Mutating a minibinder against a Pandoravirus ankyrin repeat protein

The target was an ankyrin repeat protein from Pandoravirus.

Target sequence: MASTTAIAPLQPTGPTNEGRQLSQIENDRRLDVSHLTDEVLGIVLALANELDVPATQLVDDKARDCAPCIDDKLAGDPAAWFALLAAHGGLDVLQWARANGCPWDEAAPALAAMRGHFDTIKWLHANGCPWDANTCAEAVLAGHSDILVWLRDNGCPRDMRTWRWARLCDRDVVWVETNGCPRDDHGHDD

Starting binder: MSELEENIELLARIYQFSEKFGIGEEILEKYDIEEILENRDEKKINEGIEEFKEESSSFKYFF

All structures and changes in binding described here were predicted by computation, and none was measured.

The first mutant was R13K/E55S. Arg13, on the binder's first helix, lay against the target's Met114 and Leu141, while Glu55 had no steady partner. Predicted binding was improved, and this became the baseline. Lys13 kept both contacts and also reached the target's Ala142, so its slimmer side chain may have fitted this nonpolar patch better. Ser55 stayed off the target, but the two mutations were not tested separately.

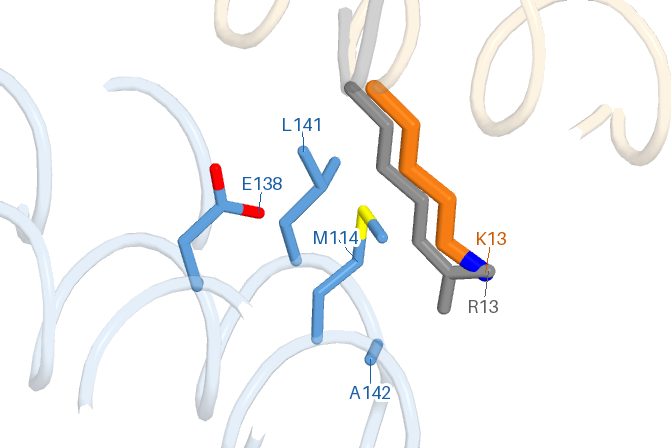
R13K beside target Met114, Leu141 and Ala142, with the old side chain in gray, the new one in orange and target residues in blue. The close-ups each come from a single predicted structure, whose polar contacts are dashed; the text goes by what most predictions agree on, which may be fewer bonds.

E9S/Q16M/E19D changed three polar residues on the same helix. Glu9 and Glu19 formed salt bridges with the target's Arg171 and Arg161, respectively, and Gln16 hydrogen-bonded to its Glu138, Arg161 and Trp165. Predicted affinity was lower than for the baseline. Ser9 bonded to the backbone of target Leu141, Met16 spread across target Asn134, Ala137, Glu138, Leu141 and Trp165, and the shorter Asp19 found no lasting partner. The wider packing apparently did not repay the loss of polar interactions, which included both salt bridges.

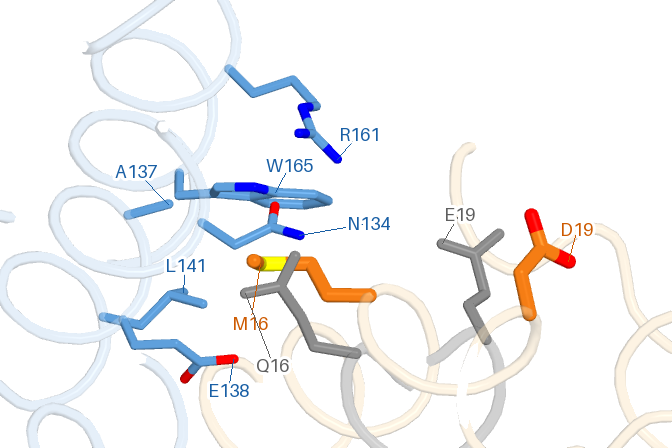
Q16M and E19D with target Asn134, Glu138, Leu141, Arg161 and Trp165.

Next came L37V/F62N. Leu37, on the third helix, rested on the target's Trp165. Phe62, on the fifth, sat against target Leu84 and His88, with its backbone bonded to Arg115. This mutant was predicted to bind much more weakly. The binder adopted a different pose, with Val37 off the target and the Asn62 backbone bonded to target Glu39. Trading an aromatic ring for a small amide plausibly removed a hydrophobic anchor, though the shorter valine could also have contributed.

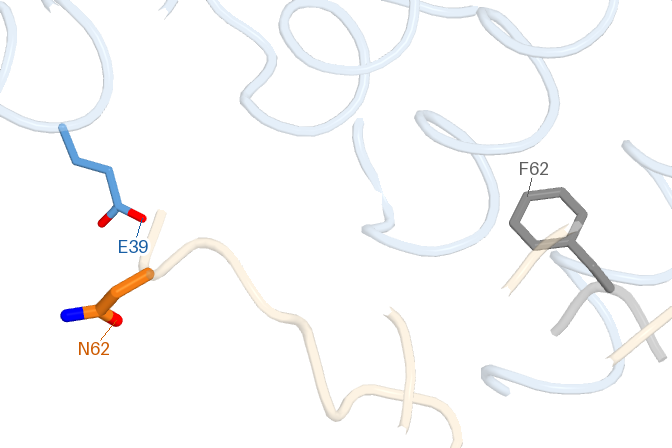
F62N near target Glu39, with the earlier binder superimposed on the new pose.

In I8K/K13D/E25R, every mutation altered a charge. Ile8 had only grazed the target's Leu168, Lys13 lay across its Met114, Leu141 and Ala142, and Glu25 paired with its Lys73. Predicted binding was greatly reduced. The binder could not be placed reliably, leaving no new contacts to interpret. An aspartate at binder position 13 would bring a carboxylate onto a nonpolar patch near target Glu138, and Arg25 would face a like charge, so either could have been responsible.

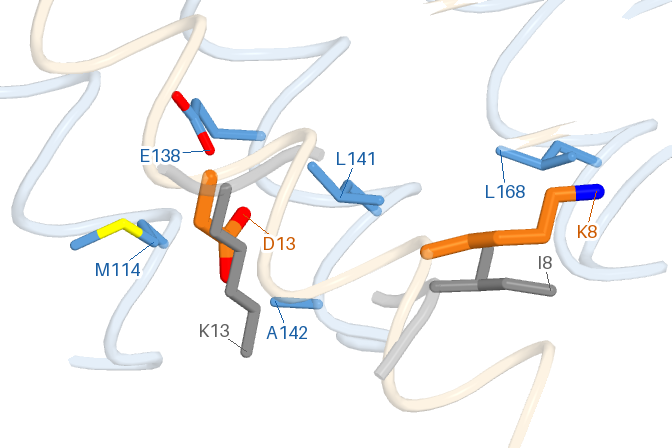
K13D and I8K superimposed on the baseline pose, with target Met114, Glu138, Leu141, Ala142 and Leu168.

E25R/L37V/S58A replaced the binder residues that paired with target Lys73, leaned on Trp165 and hydrogen-bonded to Asp71, respectively. Its predicted affinity was far lower. Arg25 made no steady contact, Val37 merely brushed target Leu168, and Ala58 touched Asp71 without the hydrogen bond. The binder's Gln16 also lost its bonds to target Glu138 and Trp165. Several losses probably added up. E25R and L37V had now each appeared in two poor mutants, but neither had been tried alone.

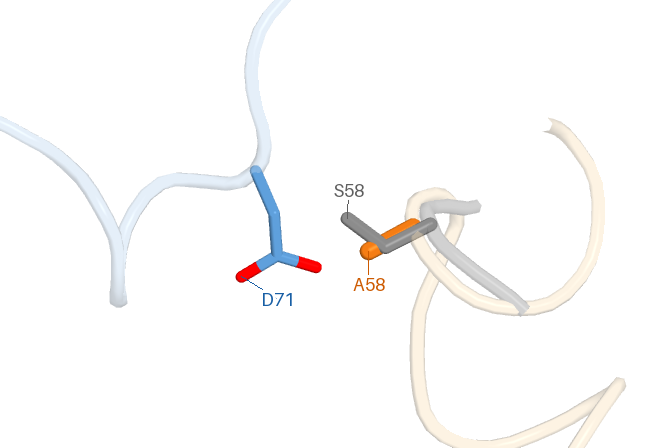
S58A next to target Asp71.

F62L was a single mutation, at the ring that lay against the target's Leu84 and His88. Predicted binding was weaker. Leu62 contacted target Met114 instead, and the backbone hydrogen bond to Arg115 disappeared, although the binder's Tyr61 picked up target Ile43. Hydrophobicity alone therefore seemed insufficient here. The broad, flat ring probably filled the site and positioned the backbone in a way that a branched chain could not.

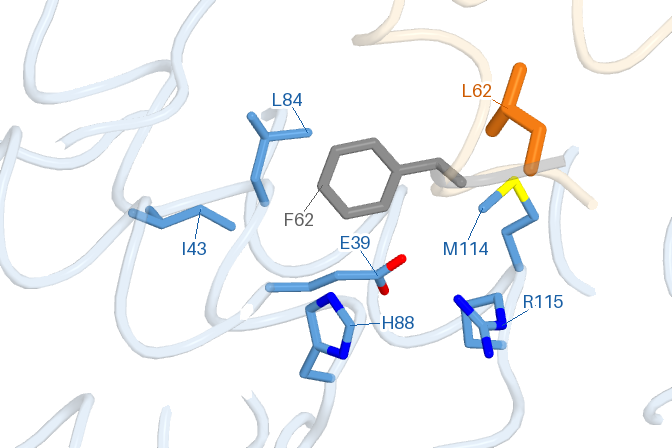
F62L among target Ile43, Leu84, His88, Met114 and Arg115.

A12E/F62L combined that mutation with one at Ala12, whose methyl group was tucked against the target's Leu141 and Trp165. Relative to the baseline, predicted binding was sharply reduced, and no trustworthy arrangement of the complex emerged. Because F62L alone had cost less, the additional damage pointed to Glu12. There was probably too little room for a larger side chain, and burying a charge between leucine and tryptophan would be costly.

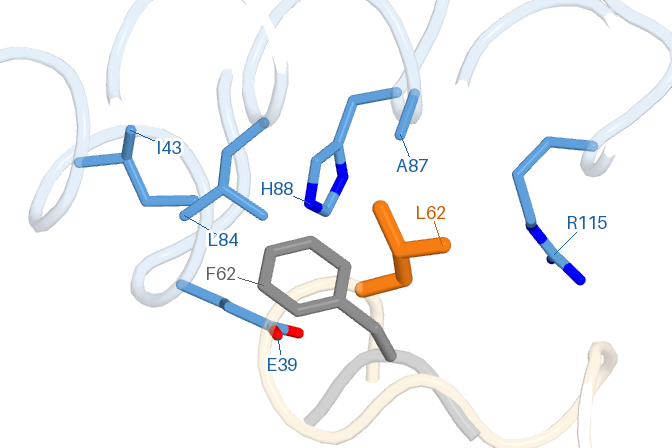
The F62L mutation of A12E/F62L, with target Leu84, Ala87, His88 and Arg115.

K20R/I23V/S58I followed. Lys20 touched the target's Ala107, the loop residue Ile23 lay against its Asp71, Lys73 and Leu74, and Ser58 hydrogen-bonded to Asp71. The mutant was predicted to bind more tightly, and all three mutations entered the baseline. Arg20 stayed on Ala107, Val23 retained only Leu74, and Ile58 reached both Asp71 and target Leu84. The added nonpolar contact with Leu84 was an attractive explanation, since it could offset the lost hydrogen bond, but the gain could be assigned only to the set.

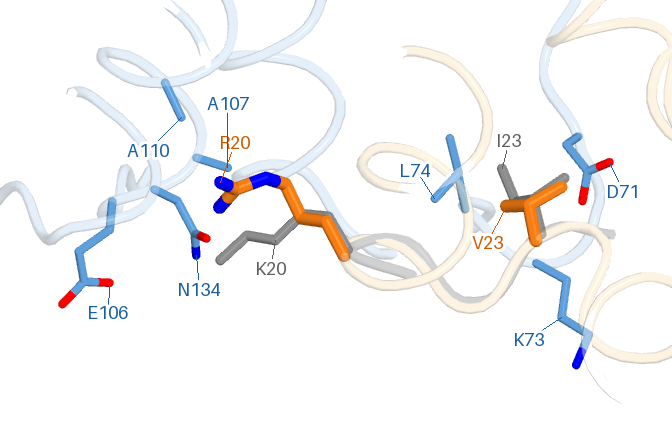
I23V and K20R with target Asp71, Lys73, Leu74 and Ala107.

E9F put an aromatic ring in place of the glutamate that paired with the target's Arg171. Predicted affinity came out lower than for the new baseline. Phe9 settled against target Cys169, a contact that seemed to be worth less than the salt bridge. This agreed with the earlier mutant containing Ser9, which had also given up that charge pair.

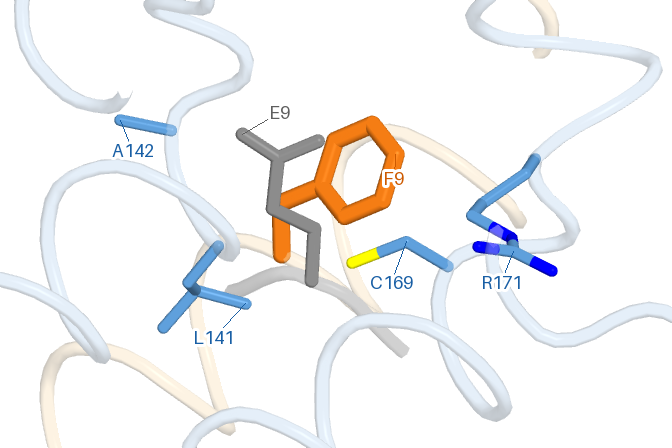
E9F with target Leu141, Ala142, Cys169 and Arg171.

F21Y added a hydroxyl to a ring surrounded by the target's Leu74, Ala80, Ala107 and Leu111. The result was much weaker predicted binding. Tyr21 kept its other neighbours but lost Leu111. Elsewhere, the binder's Tyr15, Ile58 and Phe62 lost contact with target Trp165, Asp71 and Leu84, respectively, while its Ser57 gained hydrogen bonds to Asp71. The nonpolar pocket probably could not house the hydroxyl without shifting the binder, which would explain such distant effects.

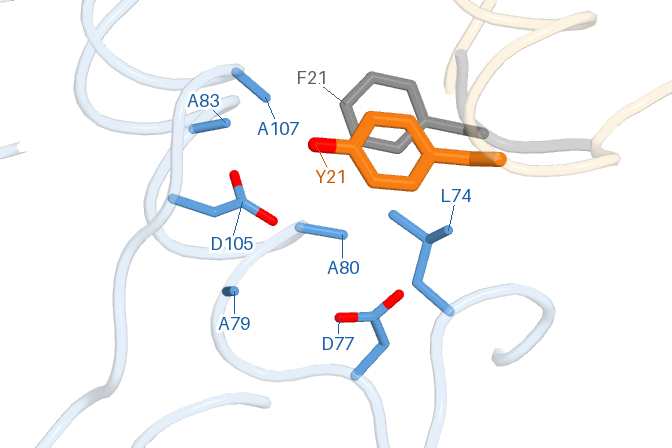
F21Y among target Leu74, Ala80, Ala83 and Ala107.

The next mutant was E5Q/R40P/Y61F. Glu5 sat near the like charge of the target's Asp170, Arg40 bonded from a loop to the backbone of its Leu168, and Tyr61 touched its Cys69. Predicted binding was reduced by a wide margin. Gln5 now bonded to the Leu168 backbone, Pro40 had no stable contact, and Phe61 lay against target Glu39 and Ile43. Any relief of charge repulsion seemed to be outweighed, perhaps by proline constraining the loop or by the missing tyrosine hydroxyl.

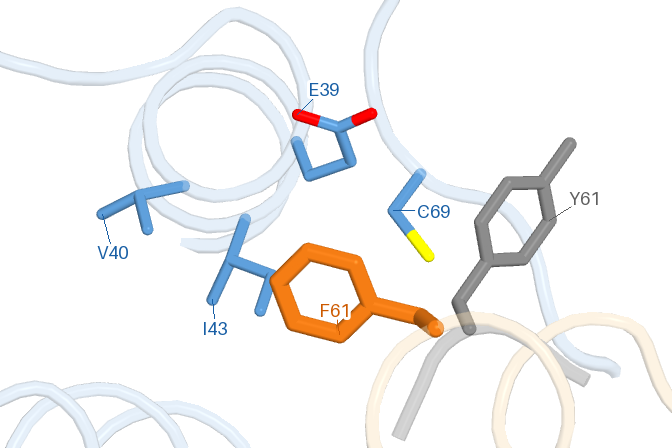
Y61F with target Glu39, Val40, Ile43 and Cys69.

A12G removed the methyl group facing the target's Leu141 and Trp165. Predicted affinity was higher, and Gly12 joined the baseline. The glycine made only glancing contact with those residues, and the binder's Gln16 lost its hydrogen bonds to target Glu138 and Trp165, so the contacts did not explain the gain. Glycine also usually destabilizes a helix. One possibility, consistent with the glutamate result, was that this spot was tight enough for even a methyl group to be a burden.

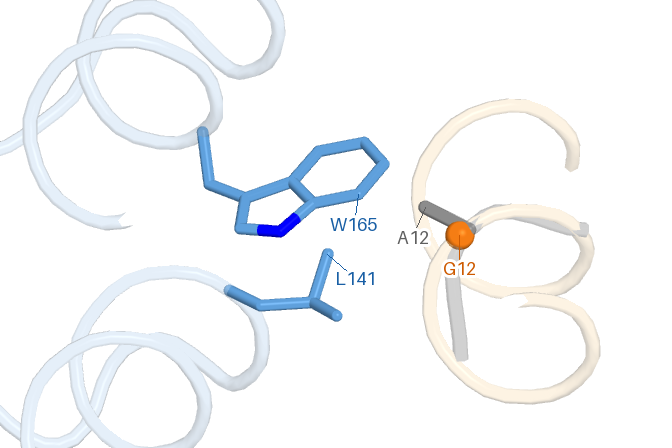
A12G opposite target Leu141 and Trp165.

E38D/R40Y altered the third helix and the loop after it. Glu38 formed a salt bridge with the target's Arg167 and lay against its Leu168, whose backbone accepted a hydrogen bond from Arg40. This mutant was predicted to bind far more weakly than the baseline, and its position on the target was uncertain. Aspartate may have been too short to maintain the salt bridge, and tyrosine may have been a poor substitute for the flexible arginine donor.

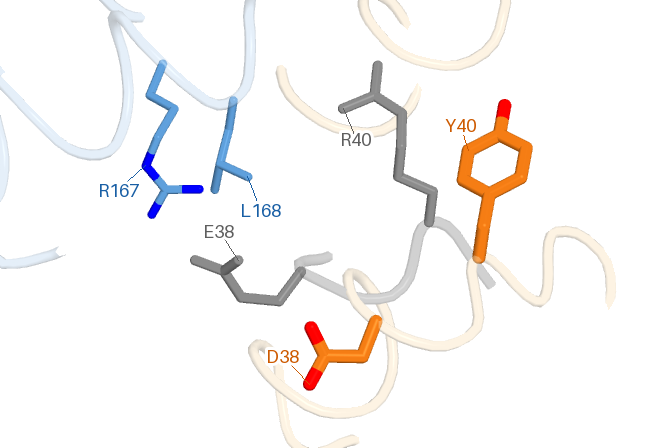
E38D and R40Y overlaid on the baseline pose, beside target Arg167 and Leu168.

E9D/K13R/Q16E made three changes along the first helix. Glu9 paired with the target's Arg171, Lys13 covered its Met114, Leu141 and Ala142, and Gln16 rested against its Glu138 and Trp165. Predicted affinity was much lower, with no dependable binding geometry. Arg13 had been compatible with the starting pose, which made it an unlikely sole cause. Repulsion between Glu16 and target Glu138 was a plausible culprit, possibly compounded by the shorter reach of Asp9.

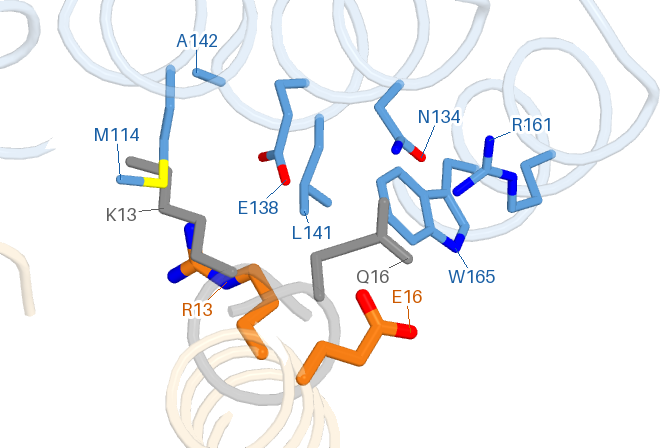
Q16E and K13R with target Met114, Glu138, Leu141, Arg161 and Trp165.

I8T/V23G/F63M changed three hydrophobic residues. Ile8 skimmed the target's Leu168 and Cys169, Val23 now contacted its Lys73 and Leu74, and the terminal Phe63 lay on its Met114. Predicted binding was far weaker. Thr8 and Gly23 kept only faint contacts with Leu168 and Lys73, respectively, and Met63 had no steady partner. The binder's Ile58 and Phe62 both left target Leu84, while its Tyr61 gained that contact and a backbone bond to target Arg115. Thinning the peripheral packing may have let the last helix slip.

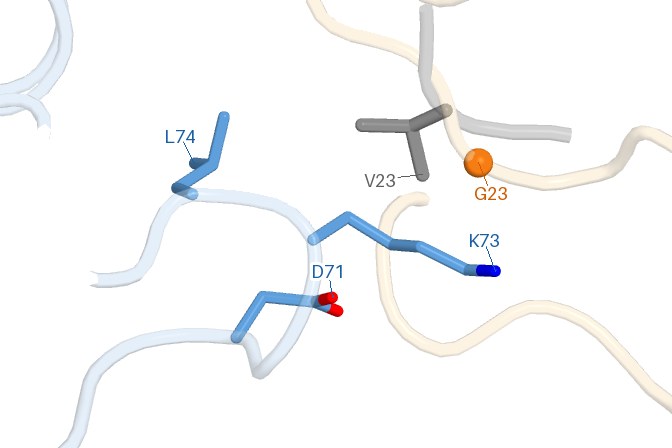
V23G near target Asp71, Lys73 and Leu74.

K13W placed an indole where lysine lay across the target's Met114, Leu141 and Ala142. The mutant was predicted to bind much more weakly. Trp13 touched the same residues, but the binder's Val23 lost target Leu74 and its Ile58 lost Leu84, while its Ser57 gained hydrogen bonds to Asp71. The bulky ring probably displaced the binder at the expense of packing elsewhere, in keeping with a preference for a slender chain here.

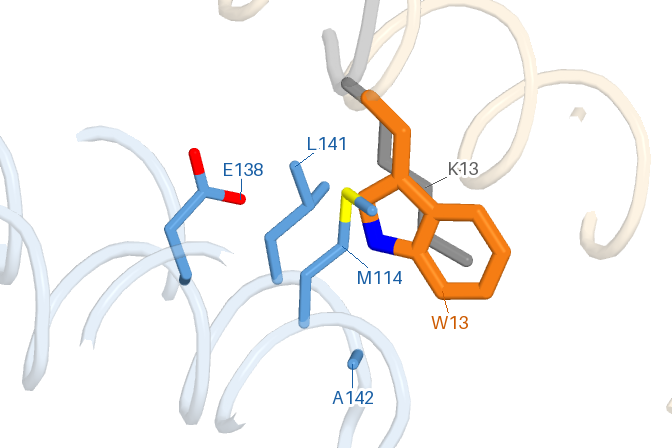
K13W with target Met114, Glu138, Leu141 and Ala142.

The best design was therefore the baseline carrying A12G/R13K/K20R/I23V/E55S/S58I. Its predicted binding was much stronger than that of the starting binder, and its interface was modelled with confidence.

Final binder: MSELEENIELLGKIYQFSERFGVGEEILEKYDIEEILENRDEKKINEGIEEFKESSSIFKYFF

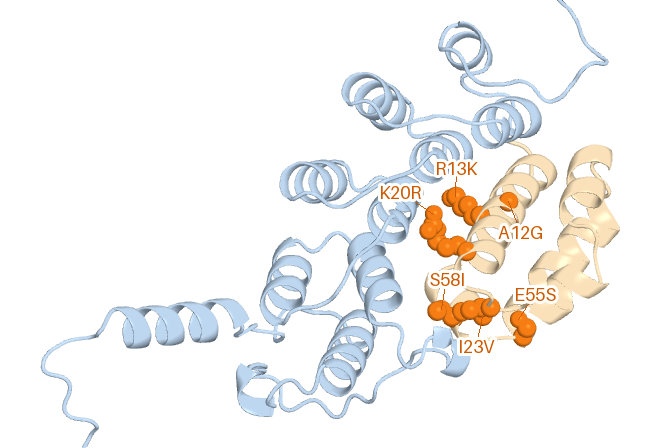
The final complex, with the target in pale blue, the binder in pale orange and side chains that differ from the start as orange spheres.

Overall, the predictions favored a closely fitted hydrophobic interface. The binder's Phe21 occupied the pocket formed by target Leu74, Ala80, Ala107 and Leu111, and its Phe17, Ile58 and Phe62 gathered around target Leu84. Single mutations supported phenylalanine at both 21 and 62, whereas Phe17 was never varied. Binder Val23, Tyr61 and Phe63 extended this surface, and Tyr15 and Leu37 covered target Trp165. Near target Leu141 and Glu138, the preferred binder residues were glycine at 12, a slender lysine at 13 and a neutral glutamine at 16.

Around that core, the predictions favored long, complementary charged side chains. Binder Glu9, Glu34 and Glu38 paired with target Arg171, Arg164 and Arg167, binder Arg20 paired with target Asp132, and Arg40 bonded to the backbone of target Leu168. Of these, only Glu9 was tested alone. The clearest things to avoid in the binder were a hydroxyl on the ring at 21, a smaller side chain at 62, tryptophan at 13, glutamate at 12 and loss of the acid at 9. The combined mutants also argued, less directly, against acids at 13 or 16, shortened salt-bridging side chains and trimmed hydrophobic edges.